Student: The target is thioredoxin from Acidaminobacter, and the site mixes exposed hydrocarbon side chains with polar and charged groups. How can a binder cover the greasy parts without stranding the polar ones away from water?
Target sequence: MPNLMIPIESKAHLTQLLESEEILVVYFSSVDCSVCHSVRPKLEALLSEVPVKIAQVESTKFVDIAGQHLIFAMPTVLIFQEGKEILRESRFIDFQKIERLMSLAFD
Starting 68-residue minibinder: DEEELFDKSYELAKKYKDGAQIQAALQLFFKTSNKKNRKELYEYIKELIKDYPQGKEVIKILEEALKQ

Modelled complex:
Amino acid sequence: MPNLMIPIESKAHLTQLLESEEILVVYFSSVDCSVCHSVRPKLEALLSEVPVKIAQVESTKFVDIAGQHLIFAMPTVLIFQEGKEILRESRFIDFQKIERLMSLAFD
Amino acid sequence: DEEELFDKSYELAKKYKDGAQIQAALQLFFKTSNKKNRKELYEYIKELIKDYPQGKEVIKILEEALKQ
């Protein structure tokens, strides 16, 4: 079953997830990004059996969050471990790299 | 006038705070083709983000974009 994304509702919401989750996947997208629409279901499917949450940030609504994380292209996937950024994939997402990282983190 | 539009966009970007300022500046940088204006934005963005996590990596990306 796909690992459905959690829409971020506020900066505090993202901060809470970064603090509570050992590993958090954060997906930056925008409504006017056609590539983002095709990448979203691929990422949800890729992580369907991985015990992580995927936070989705609507970058046109949360410009402060996007800027604080230095987002300059859509889509962008960030992966955090214990609140620290360990992977950044922008625009042309390397799904194999994400999968390898998850395999190492969860065996 | 593209130069006037750039100047107004740049001044608007500076009025934002924290992350919104960074986002506005980054968006303007990648939308701007004038090399002098890109260089000016690069110097400004570099000072904004140099101490951020991944700031050095993003600065390198901006530097590569300046070469093109």

Tutor: That depends on shape as well as chemistry. Every structure and binding effect here is computed, not measured. The target offers a helical stretch from V63 to Q68, a loop bearing L70, I71, F72 and M74, and the strand residues E85 and R88. The binder faces them with its second, third and fourth helices and a loop. Each trial mutates the baseline, the best binder so far.

Student: How does L26I, in the binder's second helix, affect the thermodynamic favourability of binding?

Tutor: It is predicted to fall sharply. L26 rests against target L70 and F72, but with isoleucine no reliable complex emerges. Branching next to the backbone may fit this spot, or the helix, poorly.

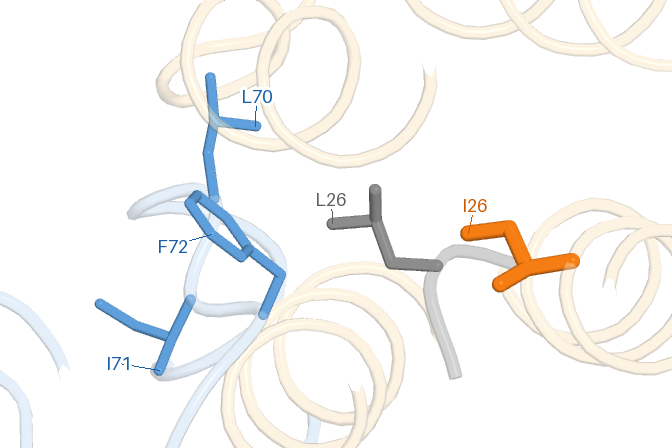
L26I overlaid on the baseline pose near target L70, I71 and F72, with the old side chain gray, the new one orange and target residues blue. Dashes in these pictures mark polar contacts in a single prediction; only those that persist from model to model count as bonds in the text.

Student: Does L26Y give better affinity than the baseline?

Tutor: No, predicted affinity is poorer. Y26 keeps target F72 but loses L70. Binder Q23 gains a hydrogen bond to the target's I71 backbone, while binder F30 leaves F72 and other contacts shift. The hydroxyl may be awkward in these oily surroundings.

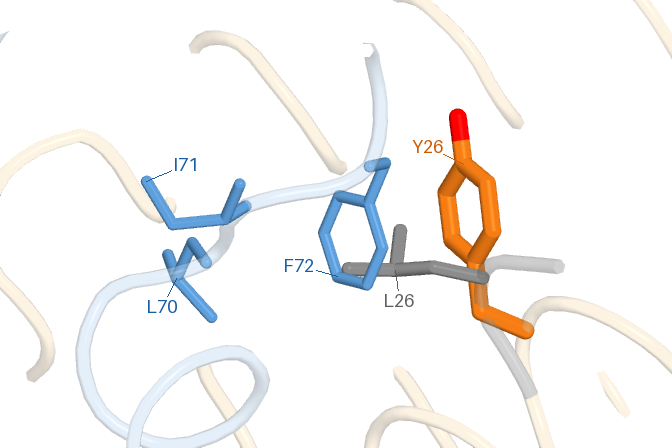
L26Y beside target L70, I71 and F72.

Student: Do G19T, I22L and F30M, all in the second helix, weaken the hold on the target?

Tutor: Yes, the predicted hold is far weaker, with no dependable pose. In the baseline, G19 grazes the target helix, I22 lies against target G67 and L70, and F30 meets target F72. Threonine might crowd that close approach, but the three effects cannot be separated.

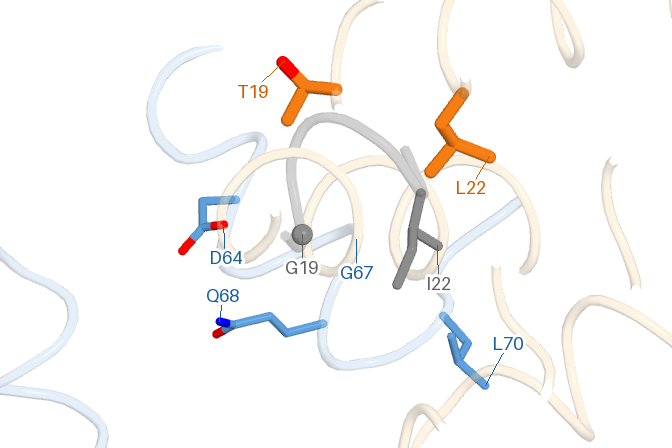
G19T and I22L overlaid on the baseline pose near target D64, G67, Q68 and L70.

Student: What do G19Q, Q23N and I49V do to the favourability of binding?

Tutor: It drops steeply in the prediction, and the binder's placement becomes uncertain. Glutamine adds bulk at 19, while the other mutations shorten side chains touching the target: Q23 on V63 and A66, and third-helix I49 on L70. Any of them could be responsible.

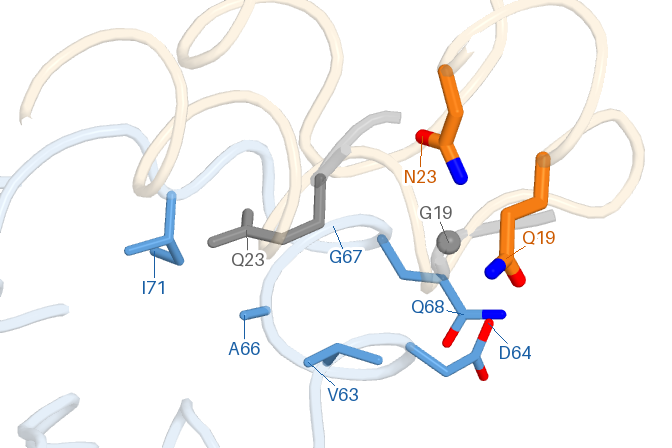
Q23N and G19Q overlaid on the baseline pose near target V63, D64, A66, G67, Q68 and I71.

Student: Does L26F improve on the baseline's affinity?

Tutor: Yes, predicted affinity is better, and L26F joins the baseline. F26 keeps target L70 and F72 and adds I71, whose backbone also gains a hydrogen bond from binder Q23. Tyrosine allows that bond too, so the likelier advantage is a broad ring without a hydroxyl, covering all three nonpolar residues.

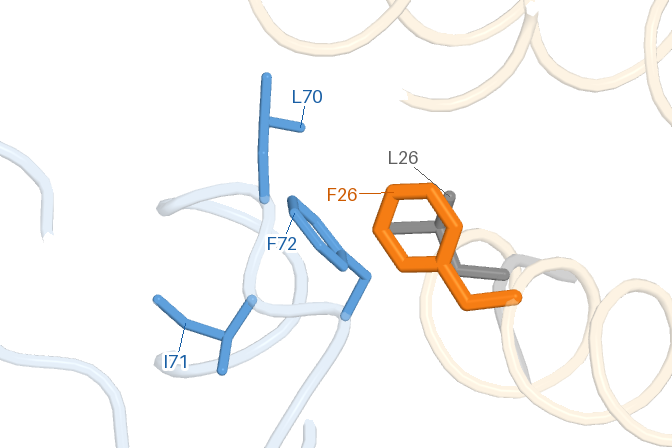
L26F beside target L70, I71 and F72.

Student: Does Y52G, in the loop after the third helix, loosen the hold?

Tutor: Yes, the modelled hold is much looser, and no convincing complex forms. Y52 lies against target Q68 and L70. Glycine removes that whole surface and probably makes the loop floppier.

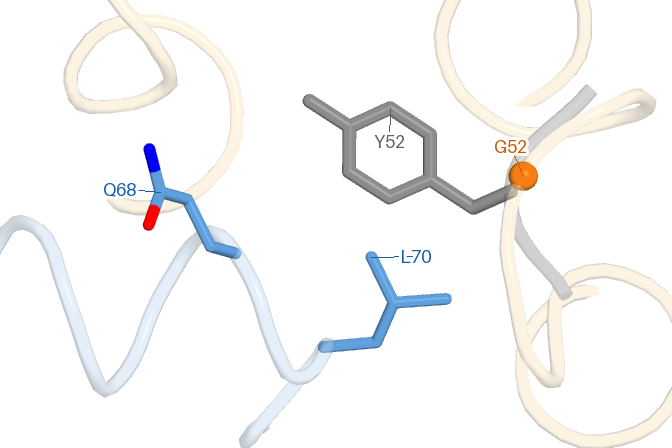
Y52G overlaid on the baseline pose near target Q68 and L70.

Student: How does binding favourability respond to I61W, in the fourth helix?

Tutor: It is predicted to go down. Both side chains touch target F72, so the contacts leave this unexplained. The larger ring finds no additional partner.

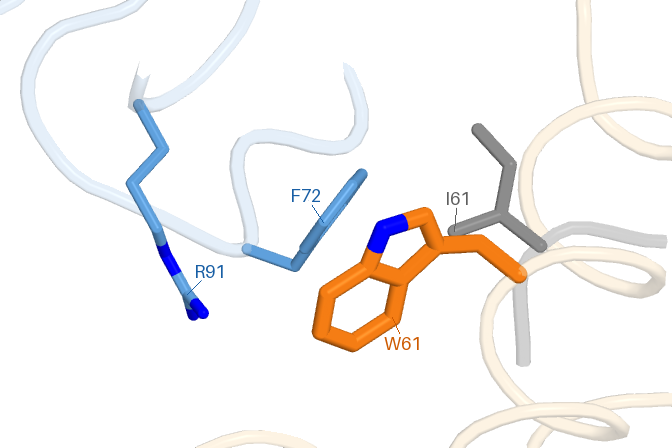
I61W with target F72 and R91.

Student: Does Q23F give better affinity?

Tutor: Yes, computed affinity improves, so Q23F is carried forward. Phenylalanine keeps target V63 and A66, gives up G67 and the hydrogen bond to the I71 backbone, and reaches M74. Burying this nonpolar patch apparently outweighs a bond that must compete with water.

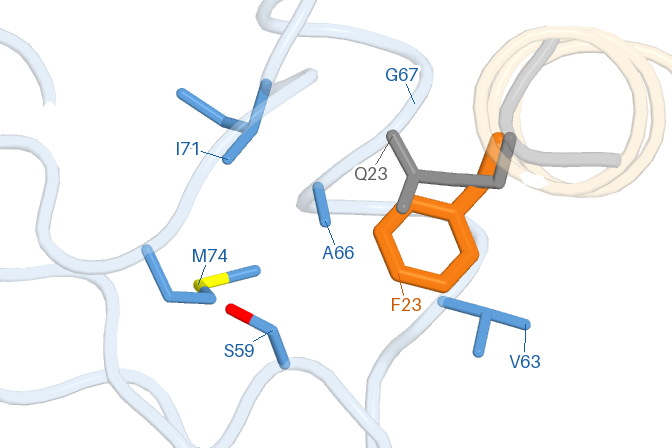
Q23F among target S59, V63, A66, G67, I71 and M74.

Student: Do A20R, I22F and E57D reduce the hold?

Tutor: Yes, the predicted hold is greatly reduced, with no trustworthy pose. Second-helix A20 only brushes target V63 and D64, and fourth-helix E57 only brushes target R88. Larger side chains at 20 and 22 may crowd the target helix, though no mutation is isolated.

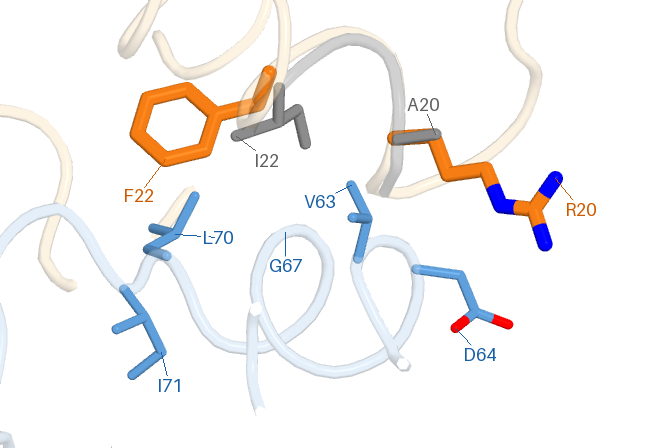
A20R and I22F near target V63, D64, G67, L70 and I71.

Student: How do I22Y, Y52R and the loop mutation Q54I affect favourability?

Tutor: Predicted favourability falls a long way. Y22 and R52 make hydrogen bonds to the target backbone at I71 and Q68 respectively, and I54 trades target E85 for L70, F72 and R88. But binder F26 loses L70 and I71, and binder F30 loses F72. The new contacts seem a poor exchange for that aromatic packing.

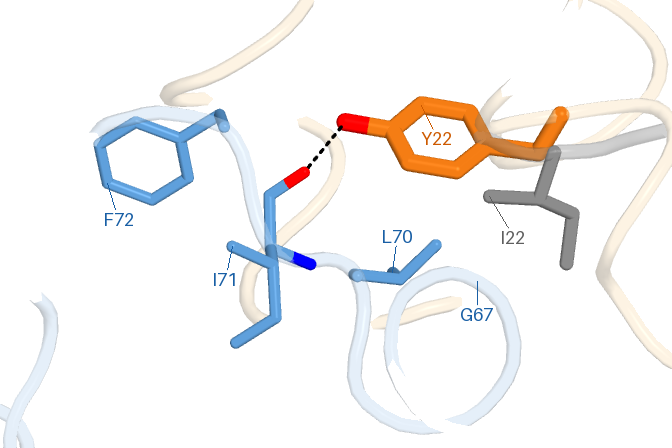
I22Y with target G67, L70, I71 and F72.

Student: Does F23L with G55A and V58T, both in the fourth helix, raise affinity?

Tutor: No, predicted affinity is far poorer, and the pose is unresolved. Leucine removes the ring at 23, alanine adds bulk where G55 skims target L70, and threonine puts a hydroxyl where V58 meets target L70 and F72. Each is a plausible cost.

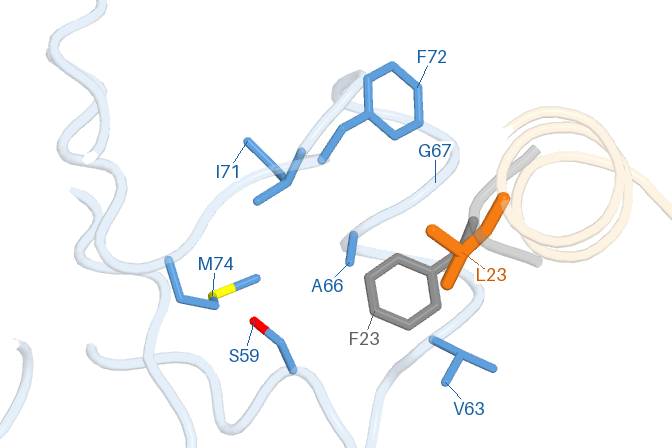
F23L near target S59, V63, A66, G67, I71, F72 and M74.

Student: Does F23L alone weaken the hold?

Tutor: Yes, the modelled hold is weaker. L23 still touches target V63 and A66 but misses M74, suggesting that reach matters. The loss is smaller than in the previous trial, so G55A, V58T or both probably add harm there.

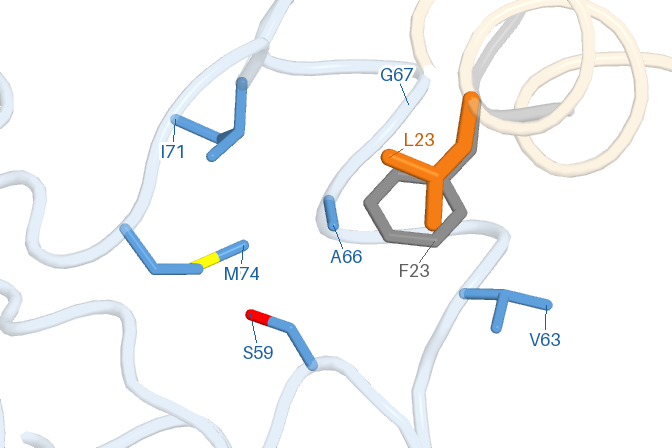
F23L alone among target S59, V63, A66, G67, I71 and M74.

Student: What happens to favourability with I22V, Y52F and E57D?

Tutor: It declines in the prediction. V22 keeps target G67 but loses L70, D57 has no lasting target contact, and binder F26 slips off target I71. F52 preserves the tyrosine's contacts with target Q68 and L70, so thinner packing elsewhere is a reasonable suspect, though unproven.

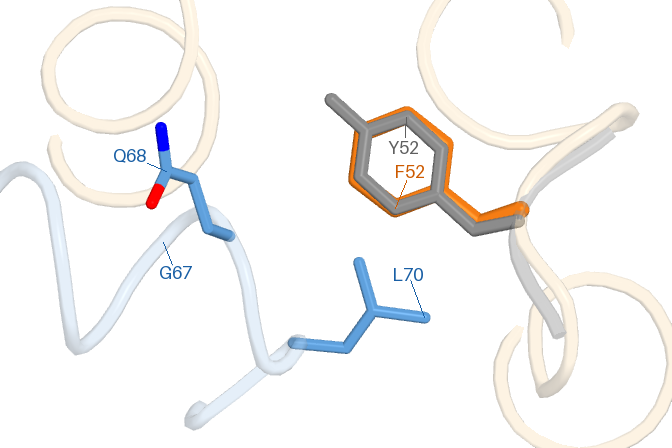
Y52F with target G67, Q68 and L70.

Student: Do F23L, Y52Q and I61A give better affinity?

Tutor: No, computed affinity is much poorer. L23 again misses target M74, Q52 keeps target L70 but loses Q68, and A61 meets target F72 with just a methyl group. The drop exceeds that of F23L alone, suggesting a further cost from shrinking 52, 61 or both.

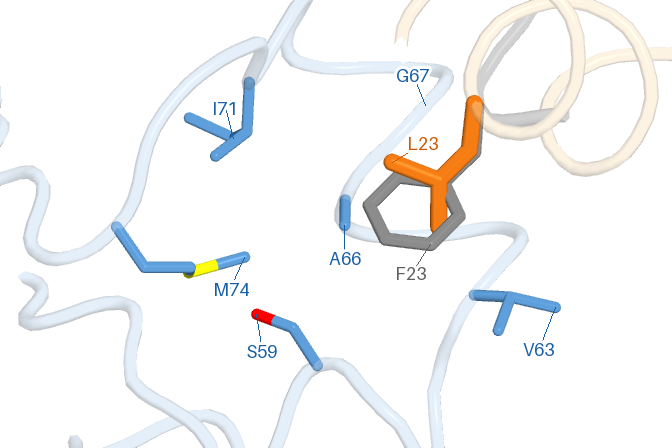
F23L, from the triple mutant, near target S59, V63, A66, G67, I71 and M74.

Student: Does I22K reduce the hold?

Tutor: Yes, the predicted loss is large, and no credible pose remains. I22 sits against target G67 and L70, neither of which can balance a charge. Burying lysine there would probably cost too much of its hydration.

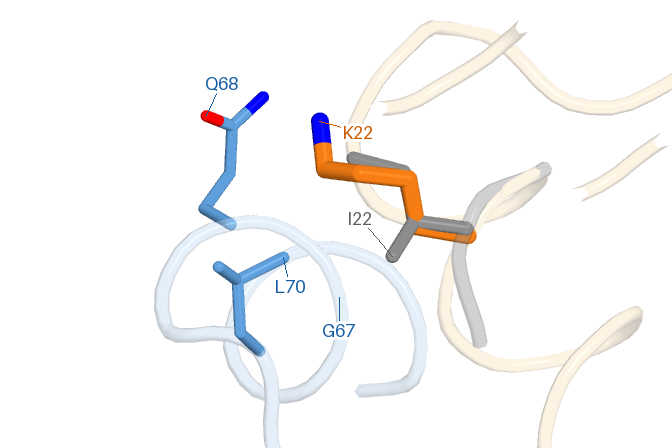
I22K near target G67, Q68 and L70.

Student: How do F30R, I49V and Q54R change favourability?

Tutor: It is predicted to decrease. R54 adds a salt bridge and a backbone hydrogen bond with target E85, but also approaches the positive target R88. V49 still touches target L70. R30 stays on target F72, which gains binder F29 and L62 but loses V58. Repulsion or that repacking may offset the salt bridge.

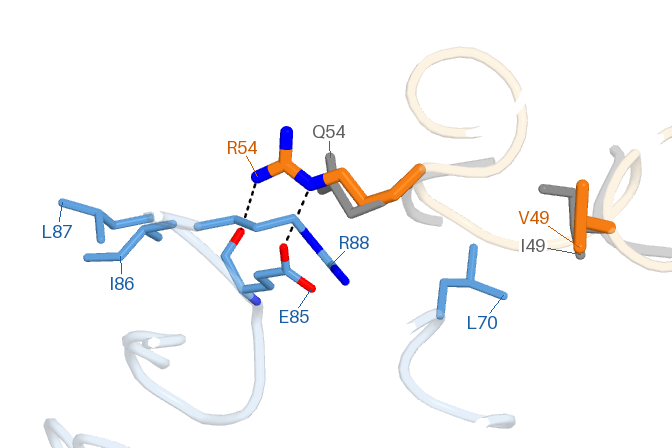
Q54R and I49V with target L70, E85, I86, L87 and R88.

Student: Do G19F, I22V and F26I improve affinity?

Tutor: No, predicted affinity is far poorer, with no settled pose. A ring replaces glycine beside the target helix, position 22 shrinks, and the ring covering target L70, I71 and F72 disappears. Isoleucine at 26 is already costly alone in the starting design, so the others need not be to blame.

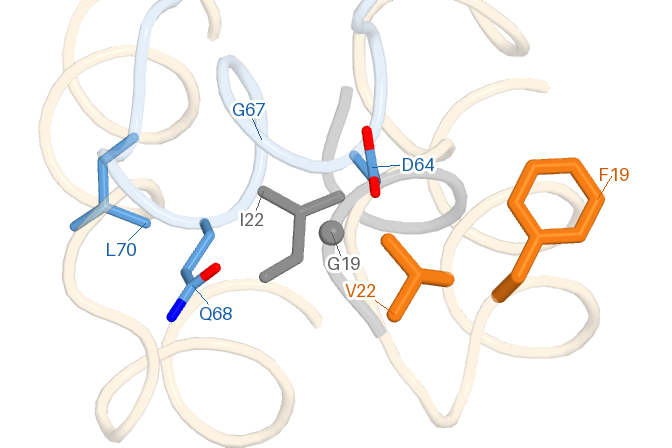
G19F and I22V overlaid on the baseline pose near target D64, G67, Q68 and L70.

Student: Do D1S, A25L and E57F weaken the hold?

Tutor: No, the predicted hold becomes firmer, and all three are kept. Position 1, at the binder's tip, and 25, in its second helix, make no persistent target contact before or after. F57 packs against target R88, which glutamate only brushed. Aromatic rings pair well with arginine, making this a plausible source of the gain, but the other mutations could help indirectly.

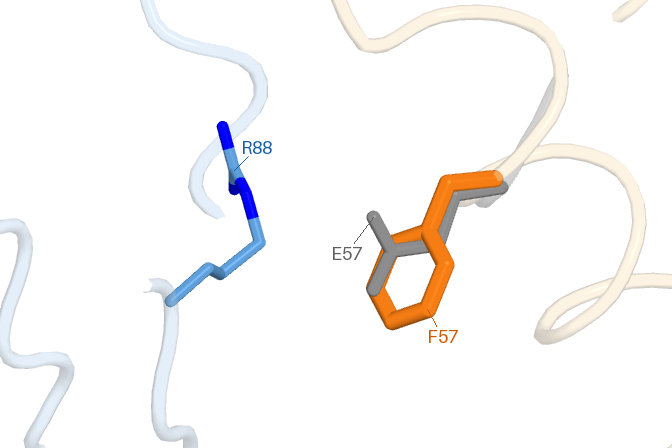
E57F beside target R88.

Student: Which design is best overall?

Tutor: This one, carrying D1S, Q23F, A25L, L26F and E57F. It is predicted to bind far better than the start, with a confidently modelled interface.
Final sequence: SEEELFDKSYELAKKYKDGAQIFALFQLFFKTSNKKNRKELYEYIKELIKDYPQGKFVIKILEEALKQ

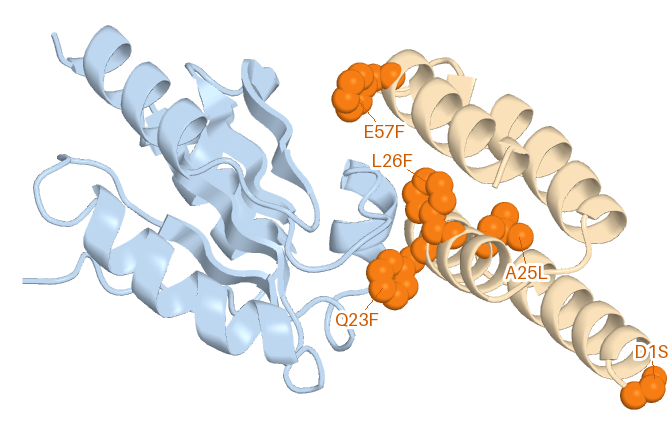
The final complex, with the target pale blue, the binder pale orange and side chains that differ from the start as orange spheres.

Student: What does this target want from a binder?

Tutor: The predictions favor close nonpolar packing around target L70 and F72. Binder F26 spans both and I71, while I22, I49 and Y52 cover L70, F30 and I61 cover F72, and V58 touches both. They also favor phenylalanine at binder 23, reaching target S59, V63, A66 and M74, and a substantial side chain at 52, where tyrosine also meets target Q68. At the charged edge, binder Q54 rests on target E85, and a ring at 57 against target R88 looks promising, though it is never tested alone.

The predictions disfavor lysine at binder 22, leucine at 23, isoleucine or tyrosine at 26, glycine at 52 and tryptophan at 61. Keeping 19, 20 and 55 small seems prudent, although that evidence comes only from combined mutations. Avoid trading the central packing for extra hydrogen bonds or a salt bridge, since no such trade here improves predicted binding.